# Side-chain swaps in a minibinder against a Fusarium glutathione transferase

The starting design is a 66-residue minibinder that lays two helices across a mostly helical surface of a glutathione transferase from Fusarium.

Target: MATFEEAASIEASYLATKSFQYGSNIIIRPLLGVPSLDKETMEDIWNGLSNDLKAIDEILSTRKYLAGPDFTLADVWSMPWVFTLIDLKGGPDGLFSDLPHLKRWWDKVSVRPAWQEASKLMHEALEAVKENAGKSAQGD

Starting design: PPRRRRASDDEEEDDRRVRRVSHTIFGLRKAIVPLKFMAEASENGDEANRLARRAARELRALVRSV

Predicted complex (target, then binder):
């Protein structure tokens, strides 16, 4: 029992690591005016991340939440990364096209008021990013 | 004009900058979510909400400073 739950937690940790790598190269490099990585490198990063998503989808095929029947911190820690990936793939259909159990999970957890409040705060910070990008020429 | 540096030194500097900002931005975003769930479930909800708003403000300020 504990070993199976530990395996689900390990899969979520791999998701966070690869989502950080992927998001850093798509979001942060342009924000800082740093050249993008080449297409082949980005495809390799996405392929690894896609495999992690498929593994998590399989776990959710027999579980209501990542750690079992109850919503836990495992779900909470994963939600900001799934949110980021949805955005980077152009919306839920772009991310969940072959991940039906992950989609069911997301639809269930993303309606929670705490998530809706958290996403609003994160979105407000993102709007500040867009404002800053529009004014980036003033630093010289 | 500034002194010219080798391209490999500029790439290393850029990569360090990207990592530092990435760790801060994604770390702040990652902190906001558990704080809001704590506020929802906890008798310390007002304090958790204040900490979440502070984290969001720090994220916004950091982004504007880059």
């Amino acid at each position: 029992m504990a070993t199976f739950e530990e395996a689900a937690s390990i899969e979520a940790s791999y998701l966070a690591t690869k989502s950080f790598q992927y998001g850093s190269n798509i979001i942060i490099r342009p924000l800082l005016g740093v050249p993008s990585l080449d297409k082949e490198t980005m495809e390799d990063i996405w392929n690894g991340l896609s495999n992690d998503l498929k593994a998590i989808d399989e776990i959710l095929s027999t579980r209501k939440y990542l750690a079992g029947p109850d919503f836990t911190l495992a779900d909470v820690w994963s939600m900001p990364w799934v949110f980021t990936l949805i955005d980077l793939k152009g919306g839920p259909d772009g991310l969940f096209s072959d991940l039906p159990h992950l989609k069911r999970w997301w639809d269930k957890v993303s309606v929670r008021p705490a998530w809706q409040e958290a996403s609003k705060l994160m979105h407000e910070a993102l709007e500040a990013v867009k404002e800053n990008a529009g004014k980036s020429a003033q630093g010289d | 004009p500034p002194r010219r540096r080798r391209a490999s030194d500029d790439e290393e500097e850029d990569d360090r900058r990207v990592r530092r900002v990435s760790h801060t931005i994604f770390g702040l975003r990652k902190a906001i979510v558990p704080l809001k769930f704590m506020a929802e479930a906890s008798e310390n909800g007002d304090e958790a909400n204040r900490l979440a708003r502070r984290a969001a403000r720090e994220l916004r300020a950091l982004v504007r400073s880059v």

Helix 1 supplies most of the interface. Binder V18, V21 and F26 gather around target I28, while binder V33 and F37 settle into a largely hydrophobic region that includes target V76, P80 and W115. Helix 2 follows the target from L121 to N132. All structures and outcomes are computed rather than measured, with each change in binding reflecting how a structure prediction model rates that variant's interface.

Each trial is compared with the reference, the best design so far.

## 1. R29->G/V63->L

The R29->G/V63->L pair is predicted to be harmless. Glycine gives up arginine's hydrogen bond to target T84 and only grazes M122. Leucine stays against target V129 but loses A128 and N132. These lost contacts appear dispensable, but with no gain, the starting design remains the reference.

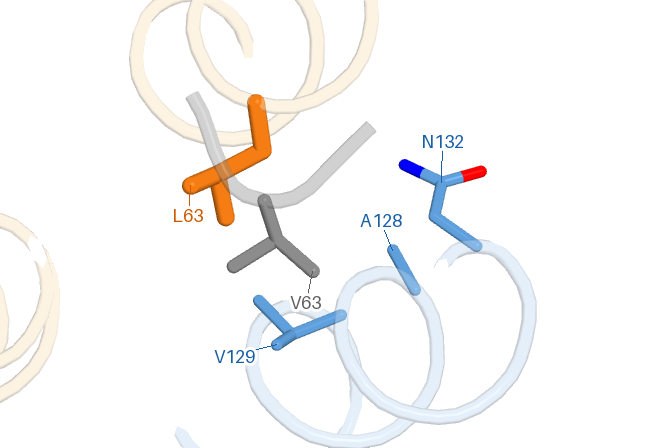
V63->L near target A128, V129 and N132, with the old side chain gray, the new one orange and target residues blue. The close-ups each come from a single predicted structure, whose polar contacts are dashed; the text follows the consensus of the predictions, so the two can differ.

## 2. V21->L

V21->L leaves predicted binding about level and is not kept. Leucine meets target I28 and L32 just as valine does, so its extra carbon seems to fit without finding anything new.

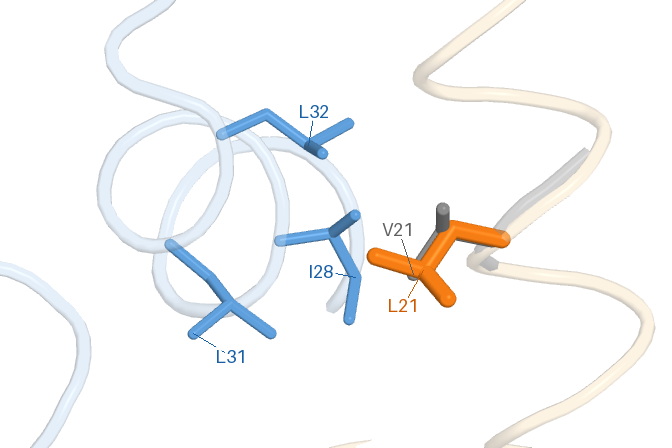
V21->L beside target I28, L31 and L32.

## 3. K30->R

The prediction for K30->R is harmless, and the reference stands. Lysine lies against target W77 and W81, whereas arginine preserves the positive charge but reaches only W81.

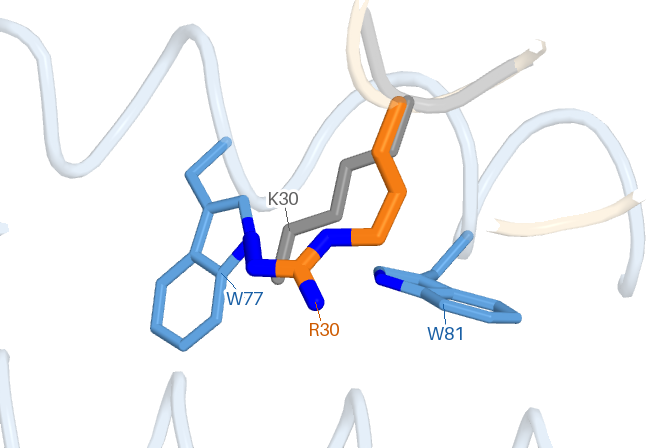
K30->R with target W77 and W81.

## 4. F26->V/F37->L

Together, F26->V/F37->L are predicted to be harmful and are dropped. In the reference, binder F26 spans target F20, I28 and W81, and binder F37 nestles among target F71, V76, M79 and W115. Smaller side chains may fill this hydrophobic space less well, but the variant cannot be placed reliably, and neither swap can be blamed alone.

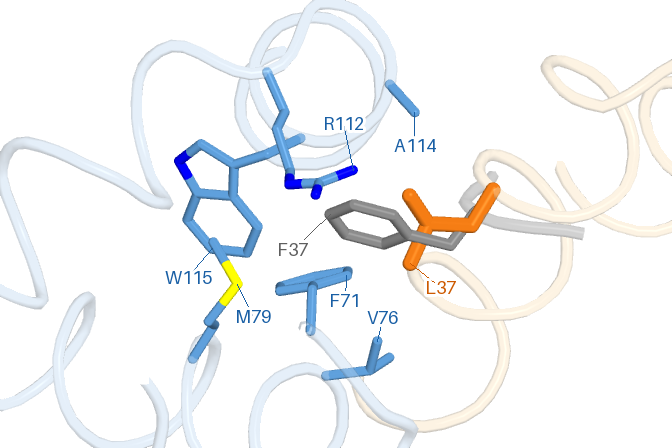
F37->L among target F71, V76, M79 and W115.

## 5. F26->A/R60->K

F26->A/R60->K comes out harmless in the prediction and is not adopted. Of the ring's partners, alanine retains only target F20, while binder position 60 skims the target with either residue. Since the ring at 26 can go here, F37->L becomes the likelier cause of the harm in trial 4.

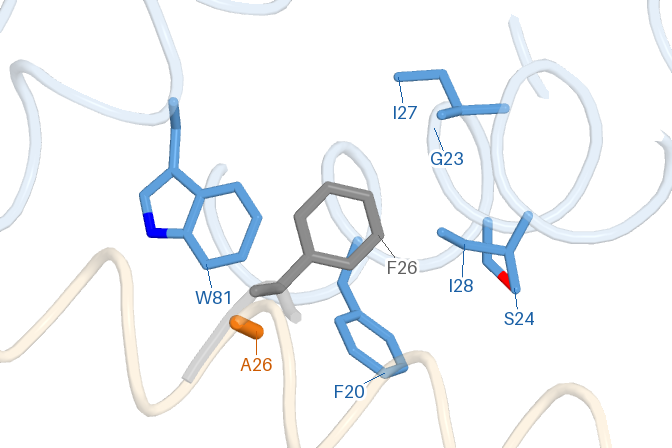
F26->A facing target F20, I28 and W81.

## 6. S22->A/R29->M

S22->A/R29->M is predicted to be helpful, and both swaps enter the reference. Alanine loses serine's hydrogen bond to target S24, keeps F20 and adds I28. Methionine exchanges arginine's contacts with target T84 and M122 for L126. Elsewhere, binder V33 leaves target M122, and binder V63 settles against target N132.

Both swaps replace a polar group with a nonpolar one, which plausibly suits their hydrophobic neighbors, though their separate contributions are unknown.

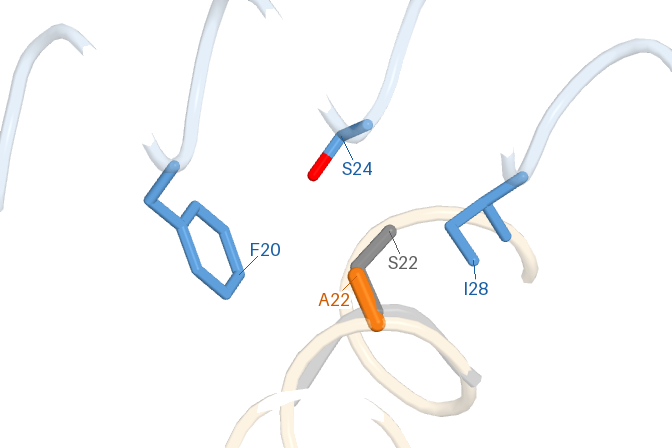
S22->A next to target F20, S24 and I28.

## 7. I32->L/V66->K

The model rates I32->L/V66->K as harmful, so the reference is unchanged. Leucine holds target L121 but loses A118. The terminal lysine forms hydrogen bonds to target S136 and the L31 backbone, yet gives up valine's contact with target L32. Lost nonpolar packing at either site may outweigh the new bonds.

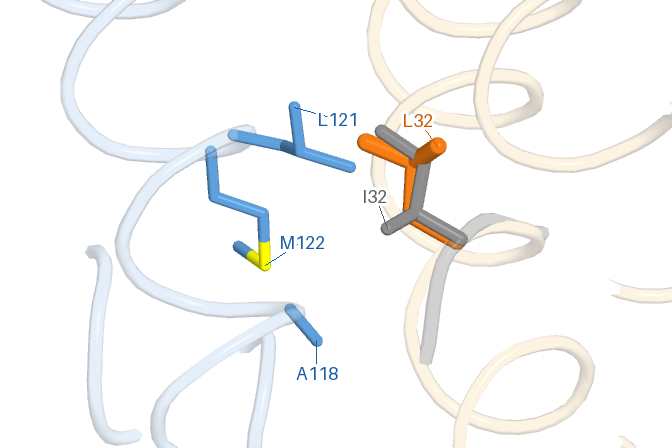
I32->L alongside target A118, L121 and M122.

## 8. K30->E/V33->W

K30->E/V33->W is predicted to be harmless. Glutamate adds a hydrogen bond to target W81. Tryptophan keeps valine's partners, extends to target M79, A114 and A118, and bonds to the V76 backbone. Losses nearby, including binder F37's contact with target M79, may offset these gains. Neither swap is carried forward.

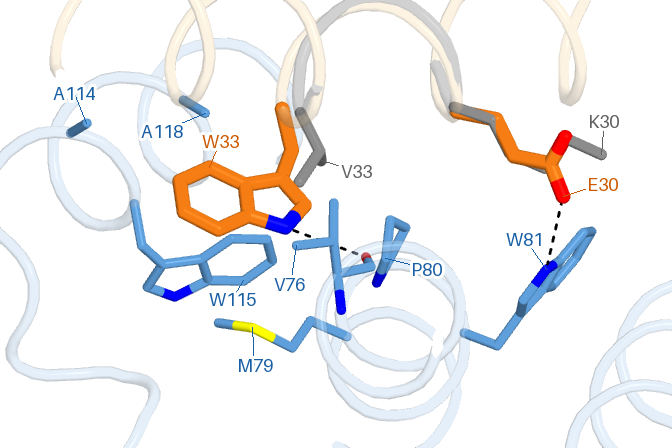
K30->E/V33->W amid target V76, P80, W81 and W115.

## 9. I32->V/E40->K

With I32->V/E40->K, the predicted effect is harmful, and the pair is discarded. Valine still meets target A118 and L121. Lysine gains a salt bridge to target E117 but loses glutamate's hydrogen bond to the A114 backbone. Lysine's side chain cannot accept such a bond, which may matter, although the smaller residue at binder position 32 could also contribute.

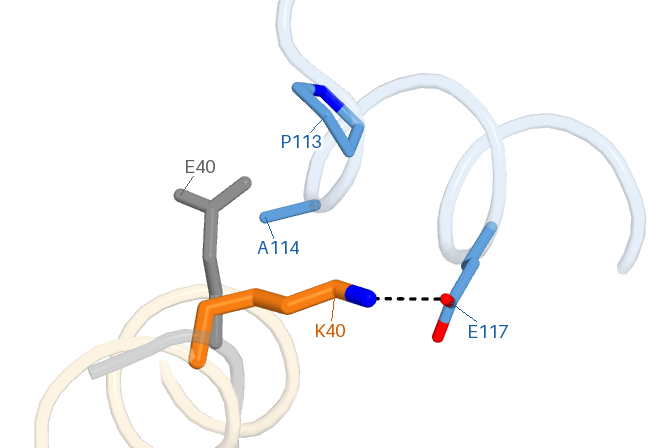
E40->K near target P113, A114 and E117.

## 10. K30->F

K30->F is computed to be harmless and is not retained. Where the reference lysine touches only target W81, the ring also reaches P80 and M122, while binder F26 loses target S24. Broader hydrophobic coverage here brings no evident advantage.

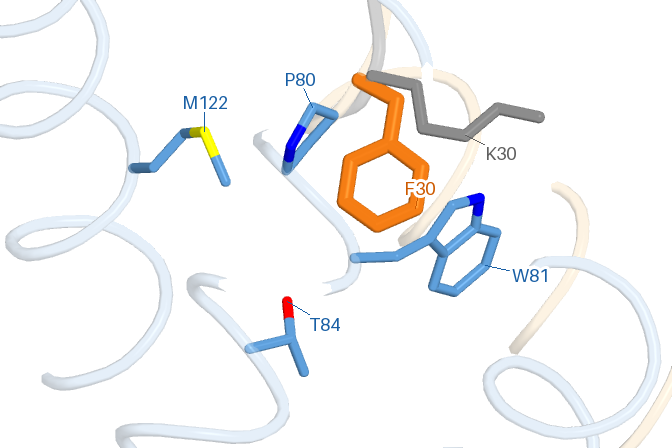
K30->F with target P80, W81 and M122.

## 11. V18->Y

Predicted binding is essentially unchanged by V18->Y, so valine stays. Tyrosine keeps target I28 and R29, leaves V34, and hydrogen-bonds to S24 and N25. Binder F26 meanwhile loses target G23 and I27, suggesting an even trade.

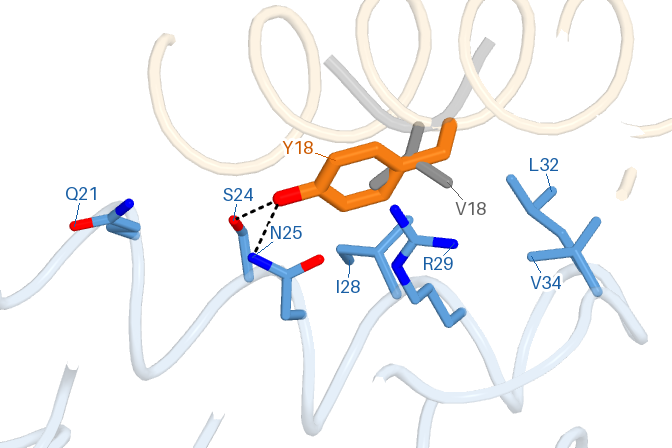
V18->Y beside target S24, N25, I28 and R29.

## 12. H23->F/M38->A

H23->F/M38->A is predicted to be harmless, and the reference holds. Either ring at binder position 23 leans on target F20, and position 38 makes no lasting target contact before or after. Binder V63 slips away from target N132 at no apparent cost.

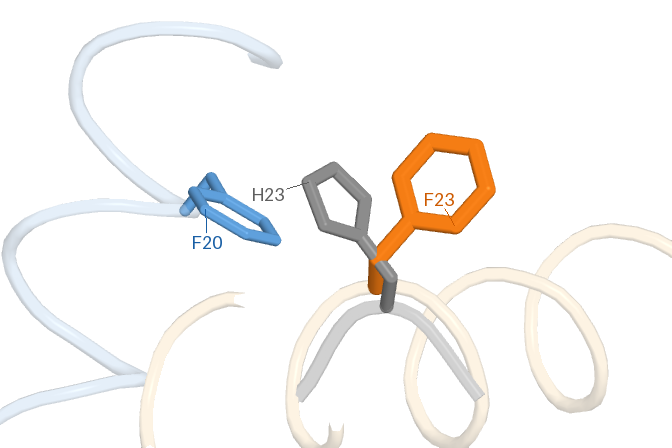
H23->F opposite target F20.

## 13. F37->V/A56->Q

The combination F37->V/A56->Q is predicted to be harmful and is set aside. Valine reaches only target V76 in the pocket that phenylalanine fills, and binder E40 loses its bond to the target A114 backbone. Glutamine keeps target L121 and adds a hydrogen bond to its backbone. An underfilled pocket is the likely explanation, consistent with trial 4, though neither trial changes F37 alone.

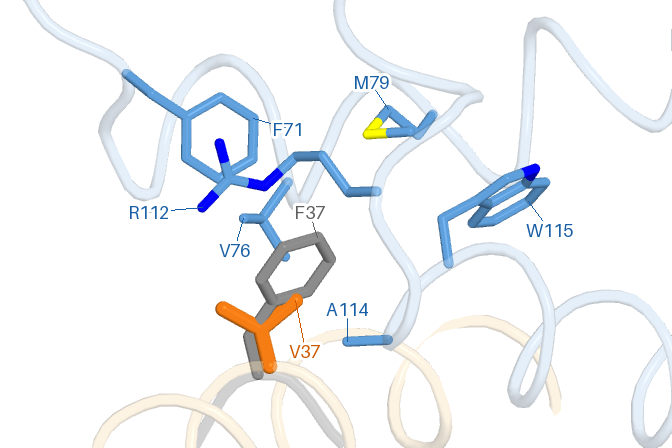
F37->V among target F71, V76, M79 and W115.

## 14. D14->T/K30->V

D14->T/K30->V registers as harmless in the model and is not kept. Threonine preserves the contact with target V34, and the new valine touches target W77, P80 and W81. A few other contacts lapse, including binder R17's hydrogen bond to the target L32 backbone. Binder position 30 again appears indifferent to side-chain chemistry.

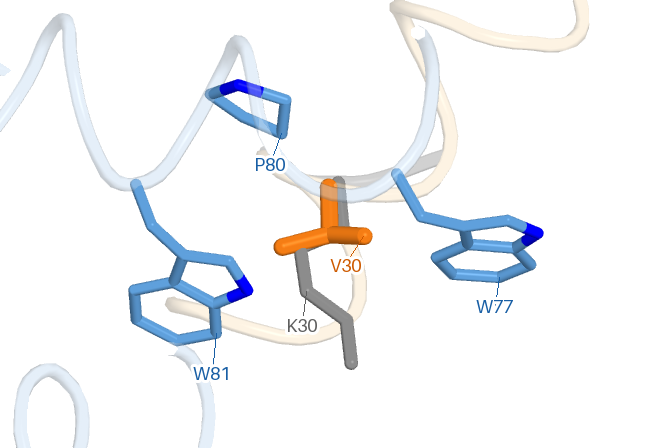
K30->V next to target W77, P80 and W81.

## 15. R64->S

R64->S is predicted to be harmless, leaving the reference as it is. Both side chains merely brush target N132, so there is probably little interaction to lose.

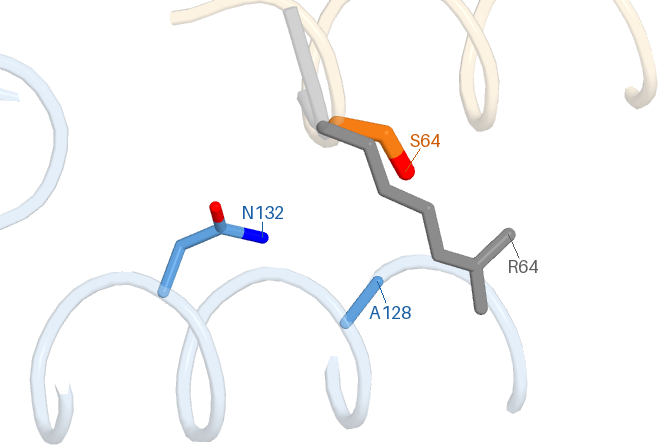
R64->S near target A128 and N132.

## 16. H23->I/F26->Y

For H23->I/F26->Y the prediction is harmful, and neither swap is kept. Isoleucine still meets target F20. Tyrosine retains target F20 and W81 but loses G23, S24, I27 and I28, while binder V33 regains target M122. Alanine sheds similar contacts harmlessly in trial 5, so their loss alone is a weak explanation. The added hydroxyl may fit poorly, or the isoleucine may be responsible.

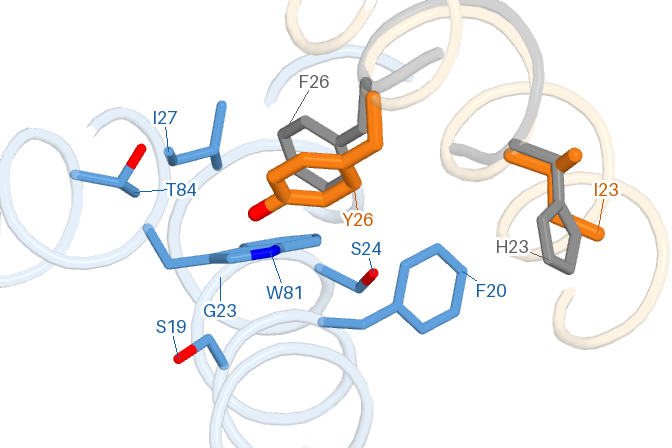
H23->I/F26->Y facing target F20, G23, S24, I27 and W81.

## 17. P34->E

P34->E is predicted to be strongly helpful and joins the reference. Proline rests against target V76, whereas glutamate lies along W77 and hydrogen-bonds to it. Binder M29 gains target F83 and M122, and binder I32 also reaches M122, while some contacts fade, including that of binder K30 with target W81.

Glutamate can accept a hydrogen bond from tryptophan's ring NH. Replacing a proline within a helix also restores a backbone NH and may let helix 1 seat better. Either effect could underlie the gain.

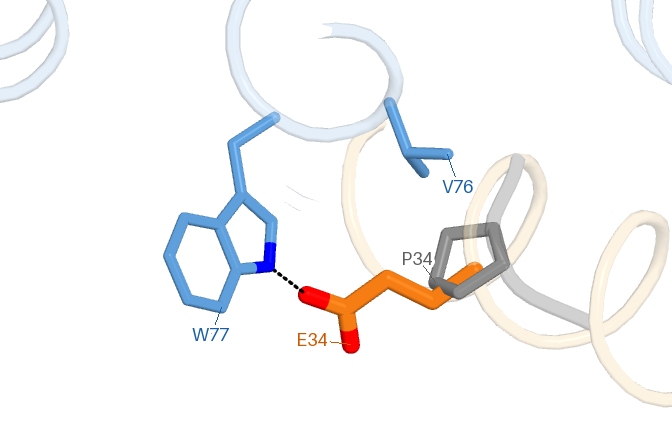
P34->E beside target V76 and W77.

## What the predictions favor

The best design carries S22->A/R29->M/P34->E and is predicted to bind far better than the start, with a confidently modelled interface.

Final design: PPRRRRASDDEEEDDRRVRRVAHTIFGLMKAIVELKFMAEASENGDEANRLARRAARELRALVRSV

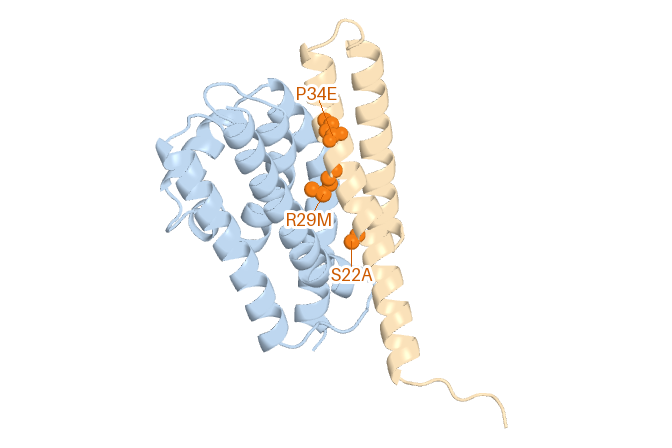
The final complex, with the target pale blue, the binder pale orange and the side chains changed by S22->A/R29->M/P34->E as orange spheres.

The predictions favor a helix with a mostly nonpolar face and a few well-placed polar groups. Binder F37 appears to need its large ring for the pocket by target F71, M79 and W115, with binder I32 and V33 packing nearby. The clearest preference is for glutamate over proline at binder position 34, beside target W77. Binder A22 and M29 help as a pair, placing a small side chain by target I28 and a flexible hydrophobic one by target F83 and M122.

Binder positions 18, 21, 30 and 64 tolerate the swaps tried without benefit, even where contacts are added. The predictions argue against shrinking F37 and, more tentatively because each appears in a single paired trial, against leucine or valine at 32, lysine at 40 or 66, and isoleucine at 23 with tyrosine at 26.